An arginine on a surface loop of the chemotaxis protein CheW stands out in this binding site, with both chains of an antibody Fv gathered around it. Beside the loop lies a largely hydrophobic surface of strands and helices.

Target sequence: MQIVVFQLGEEKYAIETSKVQGIEKMANITKVPRAHQSIKGLINLRGSIISVIDPYEILGISAKERLSENIIIIDIESEILGIIVDKVAEVVEIENHHIKNVSISKGSEDLYIKGTINMGDHLVTLINIEALLNIEV

Starting Fv: VH: QVQLQESGPGLVKPSQTLSLTCSFSGFTLSSPLLAVGWIRQPSGKGLEWLAYIYFSDRAYYNPSLKSRLTISKDTSKNQVSLKITSVTAADTAVYFCARGKVNNTDYWGQGTLVTVSS VL: DIQMTQSTSSLSASVGDRVTITCRASQRVDIFLAWYQQKPGKAVKLLIYYANILQSGVPSRFSGSGSGTDYTLTISSLQQEDFATYFCQQDAGSTATFGQGTKLEIK

Predicted starting complex, target first:
């Protein structure tokens, strides 16, 4: 499978490219009143209004600084949203059997993790994007 | 498919507490994108939102009714409940359960009529 | 908080007509405006959100327009199933509020 690898704080995460419509640079975000704090707001992407979420809150990540350089556009069964990430690092091909050592933290954020991938010199956490969107596939 | 169904007492006497339950299917209240809440409509009148609750137990209430409203969830049963204390004839309405997705109310139940009468 | 006014409570029209329903906010709501359709005994249906975005499964004859405080729902060619009550809703303020509704009736 092919994955998009990105940073949140000092850690690396991934999403399957089959679920990614595109990768955009940071854009102006319009806040949504009384939305859940994980919803950063809305962006206008070439005439389309797209909800943008903050994965730090959802995944329970704490970081001293936020770079917020990119938005990953997710398309799953006609559900379109953006995910703000610090930086997209790479797109790589991996084998499914490389997702064998699932070491995830305990807590509510564990619902959004498929597993971990050992890249040799670092670990990448593969996100369950369907669970994050509450979409049954 | 997403479905919501309201359950309520039908008839409530003045000064009592009205209790409503929303049972939903086709989704779980486990995403920050989603909330479940209550809207009511008195006969021949407009819609009035009452309360919404997120998976995180964060709730929003209509300020004009807040002192009488309590919204709660039972995530294991896919249920959201609303209580309205000290009811009067003004609380007679059709009560709708609805799902919010990023504050858009995209799915509604069919509603349940509650009559407040002595 | 923000009051929504639908000045027309009832509107008569025939199948095939172009119909407009208006909604005014007491303060700016910008894109945070939605339109709903209500038929007796049926679940309320979201038609338009963020002022002009068509909800999935809603026929393309429905459209929304407007900005700031003044908003319009348009039905380009009225069908028999479109006879219903239509509500606007703002979600820009500290509380969400609905307009009083506009009932669309057969002439």

The structures here are computed, so every effect on binding is a prediction rather than a measurement. Binder residues are marked VH or VL and numbered sequentially along each chain, not by an antibody scheme; unmarked residues belong to CheW. Each mutant is made from and compared with the reference, the best design so far.

## Mutant 1: VL 50 and 93

VL p.Tyr50Val with VL p.Gly93Trp gives a large predicted loss. In the reference, the tyrosine lies against Leu42 and Ile49, and the glycine backbone hydrogen-bonds to Arg34. The mutant cannot be placed reliably; lost hydrophobic cover, crowding by tryptophan, or both could be responsible.

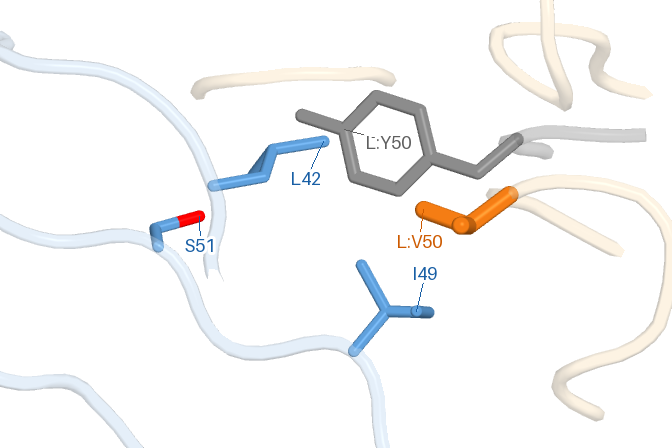
VL p.Tyr50Val is shown with the old side chain gray, the new one orange, and CheW's Leu42, Ile49 and Ser51 blue. In every panel, a dashed line is a polar contact in that particular model; some don't hold up in repeat predictions, and the text doesn't count them.

## Mutant 2: VH 102

VH p.Val102Ile reduces predicted binding. The valine rests against Ile39 and Ser51, whereas the mutant's binding geometry is uncertain. The fit may be too snug for an extra carbon.

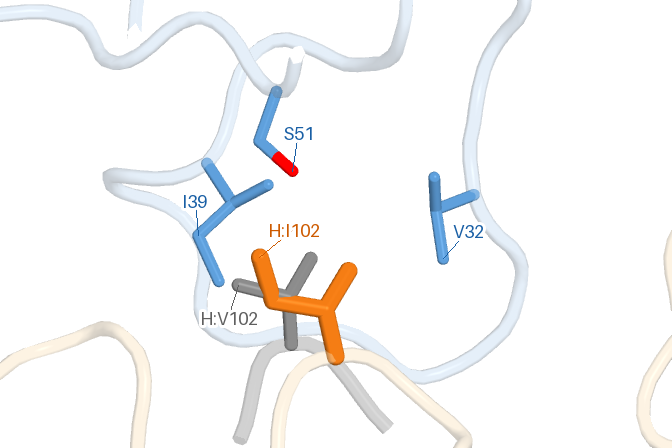
VH p.Val102Ile is shown beside Val32, Ile39 and Ser51.

## Mutant 3: VH 54 and VL 94

VH p.Tyr54Phe with VL p.Ser94Asp improves predicted binding, and both enter the reference. Phenylalanine keeps the ring against Ala35 and His36 but gives up a hydrogen bond to the Arg34 backbone, so the hydroxyl appears dispensable. Aspartate only grazes Arg34, where serine made a backbone hydrogen bond. Charge attraction may help, but the contacts do not explain the gain.

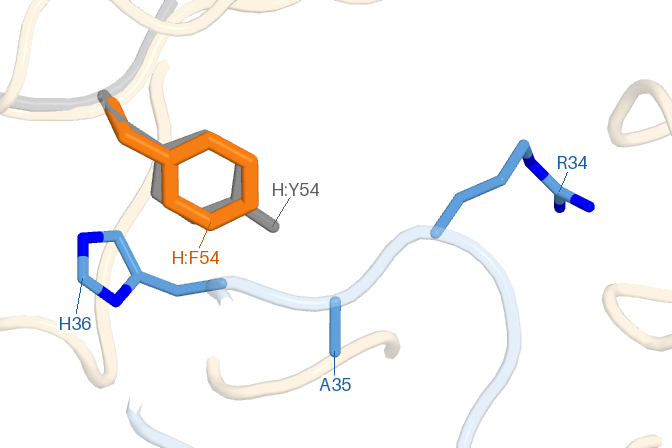
VH p.Tyr54Phe appears with Arg34, Ala35 and His36.

## Mutant 4: VH 34 and 102

VH p.Leu34Pro with VH p.Val102Ile is predicted to destabilize the complex greatly. In the reference, the leucine brushes Asn134 and the valine meets Val32 and Ile39; the mutant has no dependable placement. Isoleucine is already unfavorable alone, and proline may add to that by distorting CDR-H1.

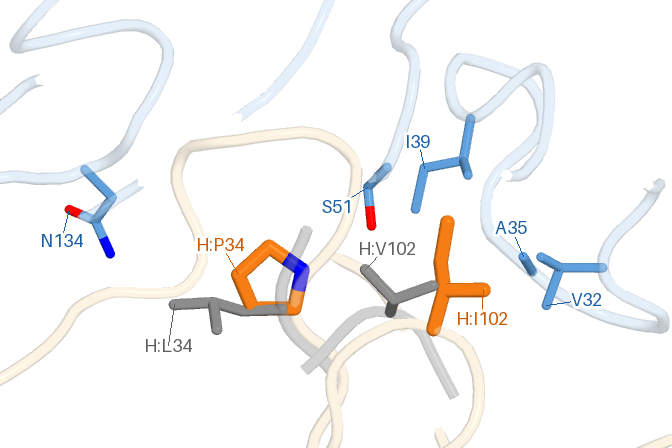
VH p.Leu34Pro and VH p.Val102Ile are overlaid on the reference pose near Val32, Ile39 and Asn134.

## Mutant 5: VH 27 and 28

Combining VH p.Phe27Leu and VH p.Thr28Arg makes a far poorer predicted binder. The phenylalanine only skims Asn134, while the threonine hydrogen-bonds to it through both backbone and side chain. The new contacts are uncertain, but losing the hydroxyl or reshaping the loop could upset this arrangement.

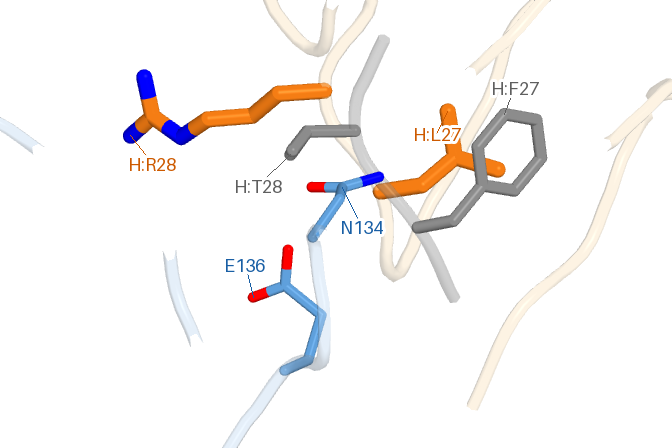
VH p.Phe27Leu and VH p.Thr28Arg are drawn with Asn134 and Glu136.

## Mutant 6: VH 56

With VH p.Ser56Ile, predicted binding is sharply reduced. Serine hydrogen-bonds to His36, and no convincing complex emerges with isoleucine. A branched hydrocarbon cannot make that bond, which suggests that this position needs a polar group.

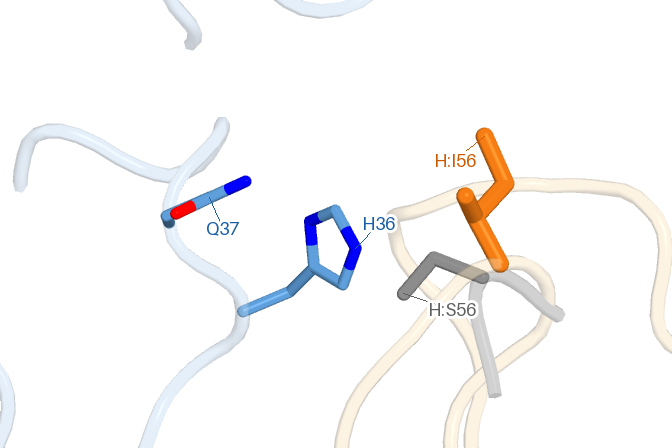
VH p.Ser56Ile is shown beside His36 and Gln37.

## Mutant 7: VL 91

VL p.Asp91Asn brings a predicted gain and joins the reference. A salt bridge to Arg34 gives way to hydrogen bonds from the asparagine's backbone and side chain, although VH Ser30 loses its bond to Asn134. A neutral amide may cost less to strip of water than a carboxylate while still engaging the arginine.

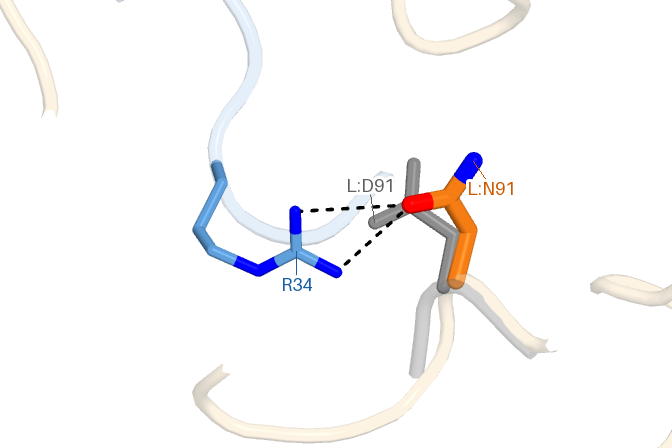
VL p.Asp91Asn appears with Arg34.

## Mutant 8: VL 92

VL p.Ala92Gly leaves predicted binding essentially unchanged and is not retained. Alanine and glycine both make only glancing contact with Pro33 and Arg34, so the methyl group seems to contribute little.

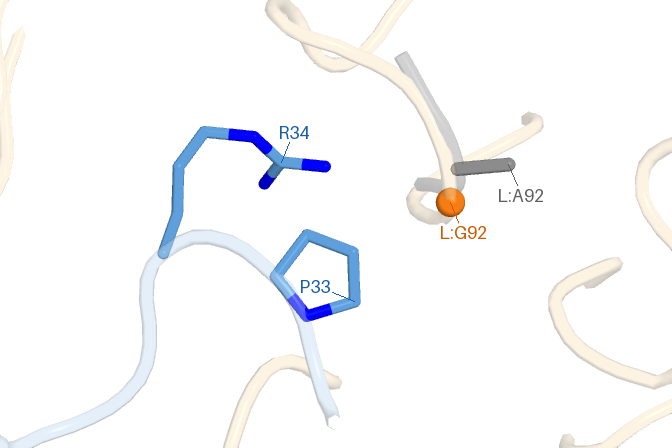
VL p.Ala92Gly is drawn with Pro33 and Arg34.

## Mutant 9: VH 34

VH p.Leu34Asp causes a large predicted loss. Leucine leans against Asn134, while the aspartate mutant finds no trustworthy orientation. A short, charged side chain probably cannot replace leucine's packing, whether against CheW or within the antibody.

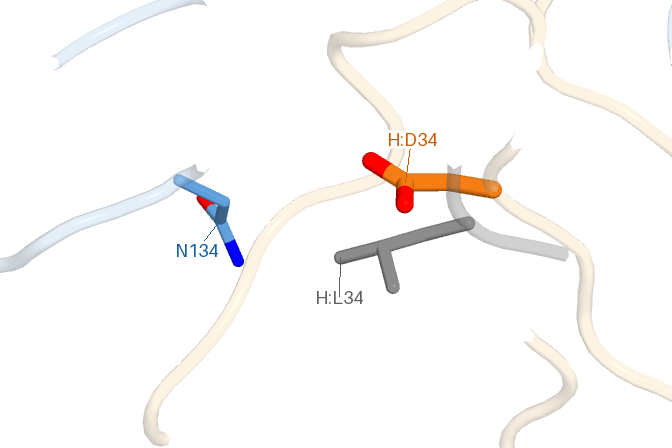
VH p.Leu34Asp is overlaid on the reference pose beside Asn134.

## Mutant 10: VH 32 and VL 95

VH p.Pro32Gln with VL p.Thr95Tyr yields a much poorer predicted binder. Proline sits against His36 and Ile58; glutamine meets His36 and Leu133 and hydrogen-bonds to Ser38 and the Leu132 backbone. However, VH Ser30 loses its bond to Tyr112, VH Ser31 its bond to Leu132, and VH Leu33 its contact with Leu133. VL 95 remains marginal to Arg34, so a disturbed CDR-H1 is the likelier cause.

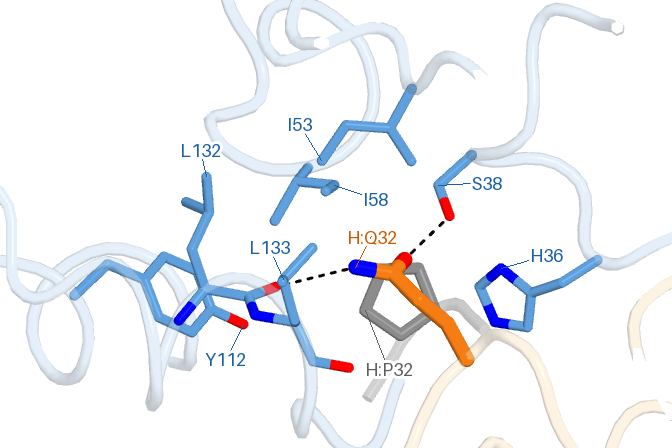
VH p.Pro32Gln is shown among His36, Ser38, Ile58, Tyr112, Leu132 and Leu133.

## Mutant 11: VH 31 and VL 92

Together, VH p.Ser31Phe and VL p.Ala92Val greatly reduce predicted binding. The serine hydrogen-bonds to the Leu132 backbone and nestles against Asn134, whereas the alanine scarcely reaches Pro33 and Arg34. Phenylalanine lacks the hydroxyl and may not fit, but the mutant's structure is uncertain and valine could contribute.

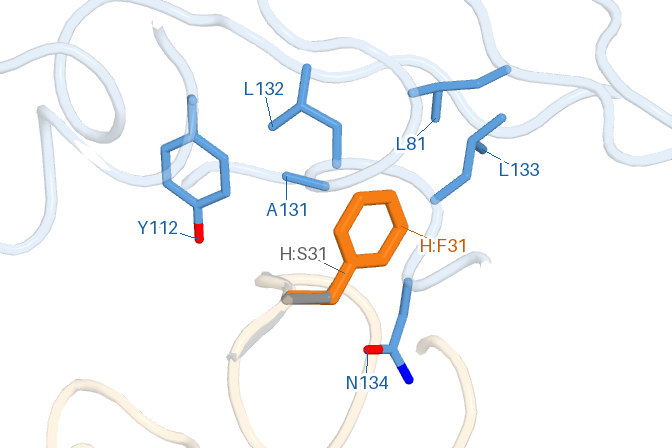
VH p.Ser31Phe is overlaid on the reference pose near Tyr112, Leu132, Leu133 and Asn134.

## Mutant 12: VH 52 and 58

VH p.Tyr52Asn with VH p.Arg58Gln is predicted to stabilize the complex greatly, and this mutant becomes the reference. Tyrosine's hydrogen bond to the Arg34 backbone disappears, and asparagine makes no lasting contact. Where arginine hydrogen-bonded to Gln37, glutamine lies against His36 and Gln37 and bonds to the latter's backbone.

Nearby, VH Trp49 now meets Arg34, VH Ser56 settles against His36, and VH Tyr60 bonds to the Ala35 backbone. The smaller side chains may let the target loop seat more closely, though neither mutation can be credited alone.

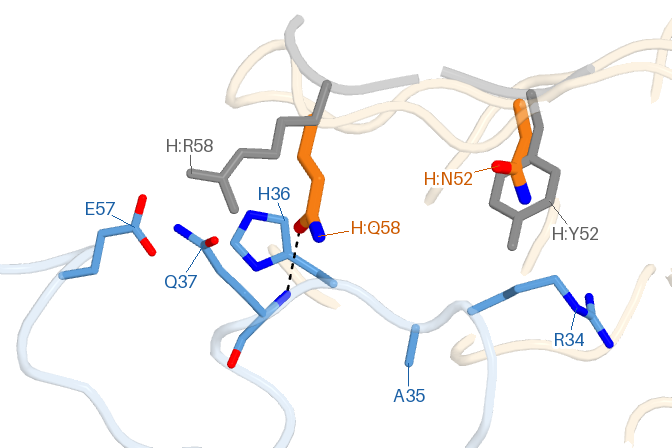
VH p.Tyr52Asn and VH p.Arg58Gln appear with Arg34, Ala35, His36 and Gln37.

## Mutant 13: VH 103

VH p.Asn103Met gives a predicted loss. Methionine preserves the contact with Val32 but not asparagine's hydrogen bond to the Pro33 backbone, and VH Val102 parts from Ile39. The amide may therefore help position CDR-H3.

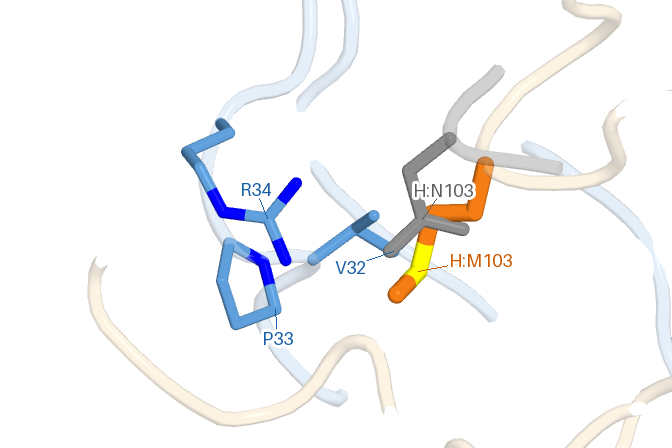
VH p.Asn103Met is drawn with Val32, Pro33 and Arg34.

## Mutant 14: VH 56 and VL 95

With VH p.Ser56Gln and VL p.Thr95Tyr, predicted binding is about the same, and the reference stands. Glutamine keeps the hydrogen bond to His36 without serine's packing, VL 95 still only brushes Arg34, and VH Trp49 loses contact with that arginine. Set against the isoleucine result, this suggests that polarity matters more than size at VH 56.

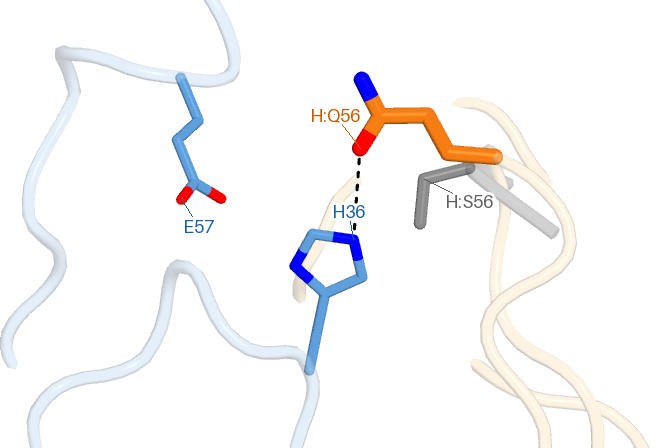
VH p.Ser56Gln is shown beside His36 and Glu57.

## Mutant 15: VH 26 and 60

VH p.Gly26Arg with VH p.Tyr60Asp is roughly neutral for predicted binding, and neither is kept. VH 26 has no persistent contact in either form. Aspartate gives up tyrosine's packing against Arg34 and Ala35 and its bond to the Ala35 backbone. VH Gln58 takes over that bond while loosening from Gln37, which may compensate.

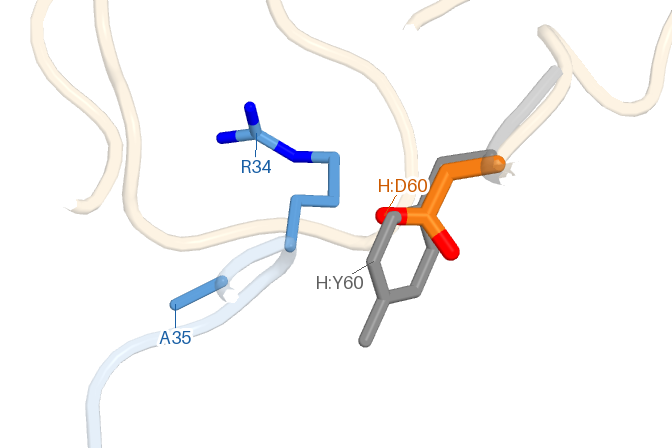
VH p.Tyr60Asp appears with Arg34 and Ala35.

## Mutant 16: VH 26 and VL 91

Pairing VH p.Gly26Val with VL p.Asn91Trp makes a poorer predicted binder. Valine, unlike glycine, just reaches Glu136. Tryptophan retains the backbone bond to Arg34 and adds contact with Val32. VH Thr28 gains a backbone bond to Asn134 and VH Val102 meets Ser51, but VL Phe32 leaves Leu42. The bulky ring may displace that neighbor, although the contacts offer no clear explanation.

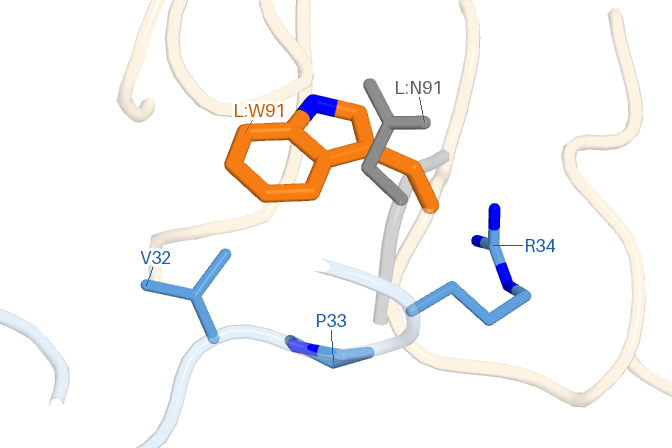
VL p.Asn91Trp is drawn with Val32, Pro33 and Arg34.

## Mutant 17: VH 31 and VL 50

VH p.Ser31Arg with VL p.Tyr50Lys produces a large predicted loss. In the reference, the serine bonds to the Leu132 backbone and the tyrosine covers Leu42 and Ile49. The mutant has no reliable binding mode; long, charged side chains plausibly suit neither the close polar contact nor the hydrophobic patch.

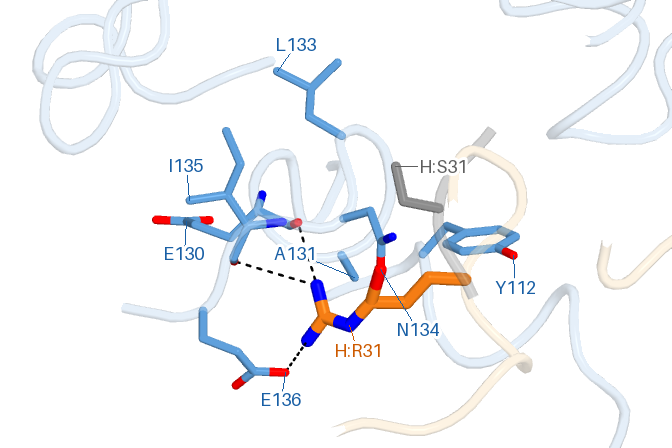
VH p.Ser31Arg is shown among Tyr112, Ala131, Leu133 and Asn134.

## The resulting design

The best design overall is mutant 12, a far better predicted binder than the start, with a confidently modeled interface. It carries VH p.Tyr52Asn, VH p.Tyr54Phe, VH p.Arg58Gln, VL p.Asp91Asn and VL p.Ser94Asp.

Final Fv: VH: QVQLQESGPGLVKPSQTLSLTCSFSGFTLSSPLLAVGWIRQPSGKGLEWLANIFFSDQAYYNPSLKSRLTISKDTSKNQVSLKITSVTAADTAVYFCARGKVNNTDYWGQGTLVTVSS VL: DIQMTQSTSSLSASVGDRVTITCRASQRVDIFLAWYQQKPGKAVKLLIYYANILQSGVPSRFSGSGSGTDYTLTISSLQQEDFATYFCQQNAGDTATFGQGTKLEIK

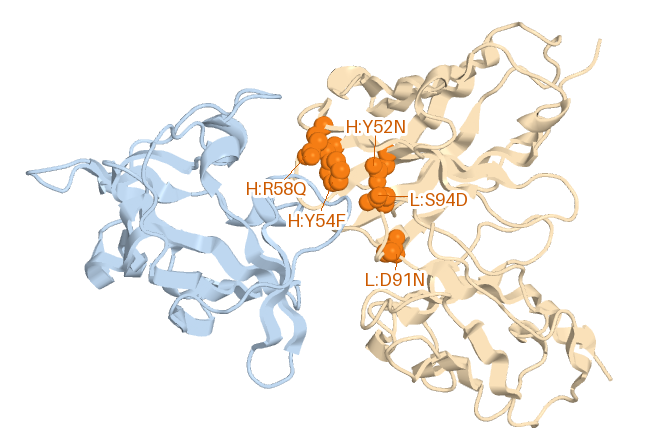
The whole final complex shows CheW in pale blue and the Fv in pale orange, with side chains that differ from the start as orange spheres.

## What CheW asks of a binder

The predictions favor a close, largely uncharged fit around the loop from Val32 to Gln37. Arg34 takes backbone hydrogen bonds from VL 91, 93 and 94, with asparagine preferred to aspartate or tryptophan at VL 91. His36 is well served by an aromatic ring at VH 54, a hydrogen-bonding side chain at VH 56, and glutamine at VH 58 paired with asparagine at VH 52. Valine is favored at VH 102 and asparagine at VH 103.

Beyond the loop, the favored design sets VH Ser31, VH Pro32 and leucines at VH 33 and 34 against Leu132 to Asn134, and VL Tyr50 over Leu42 and Ile49. Much of this evidence comes from paired mutations, and VH Leu33 and the salt bridge from VH Lys101 to Glu79 are untested.

The predictions argue against aspartate at VH 34, isoleucine at VH 56 or 102, and probably bulk at VH 31 or loss of the ring at VL 50. They also disfavor new contacts that come at the expense of well-placed neighbors.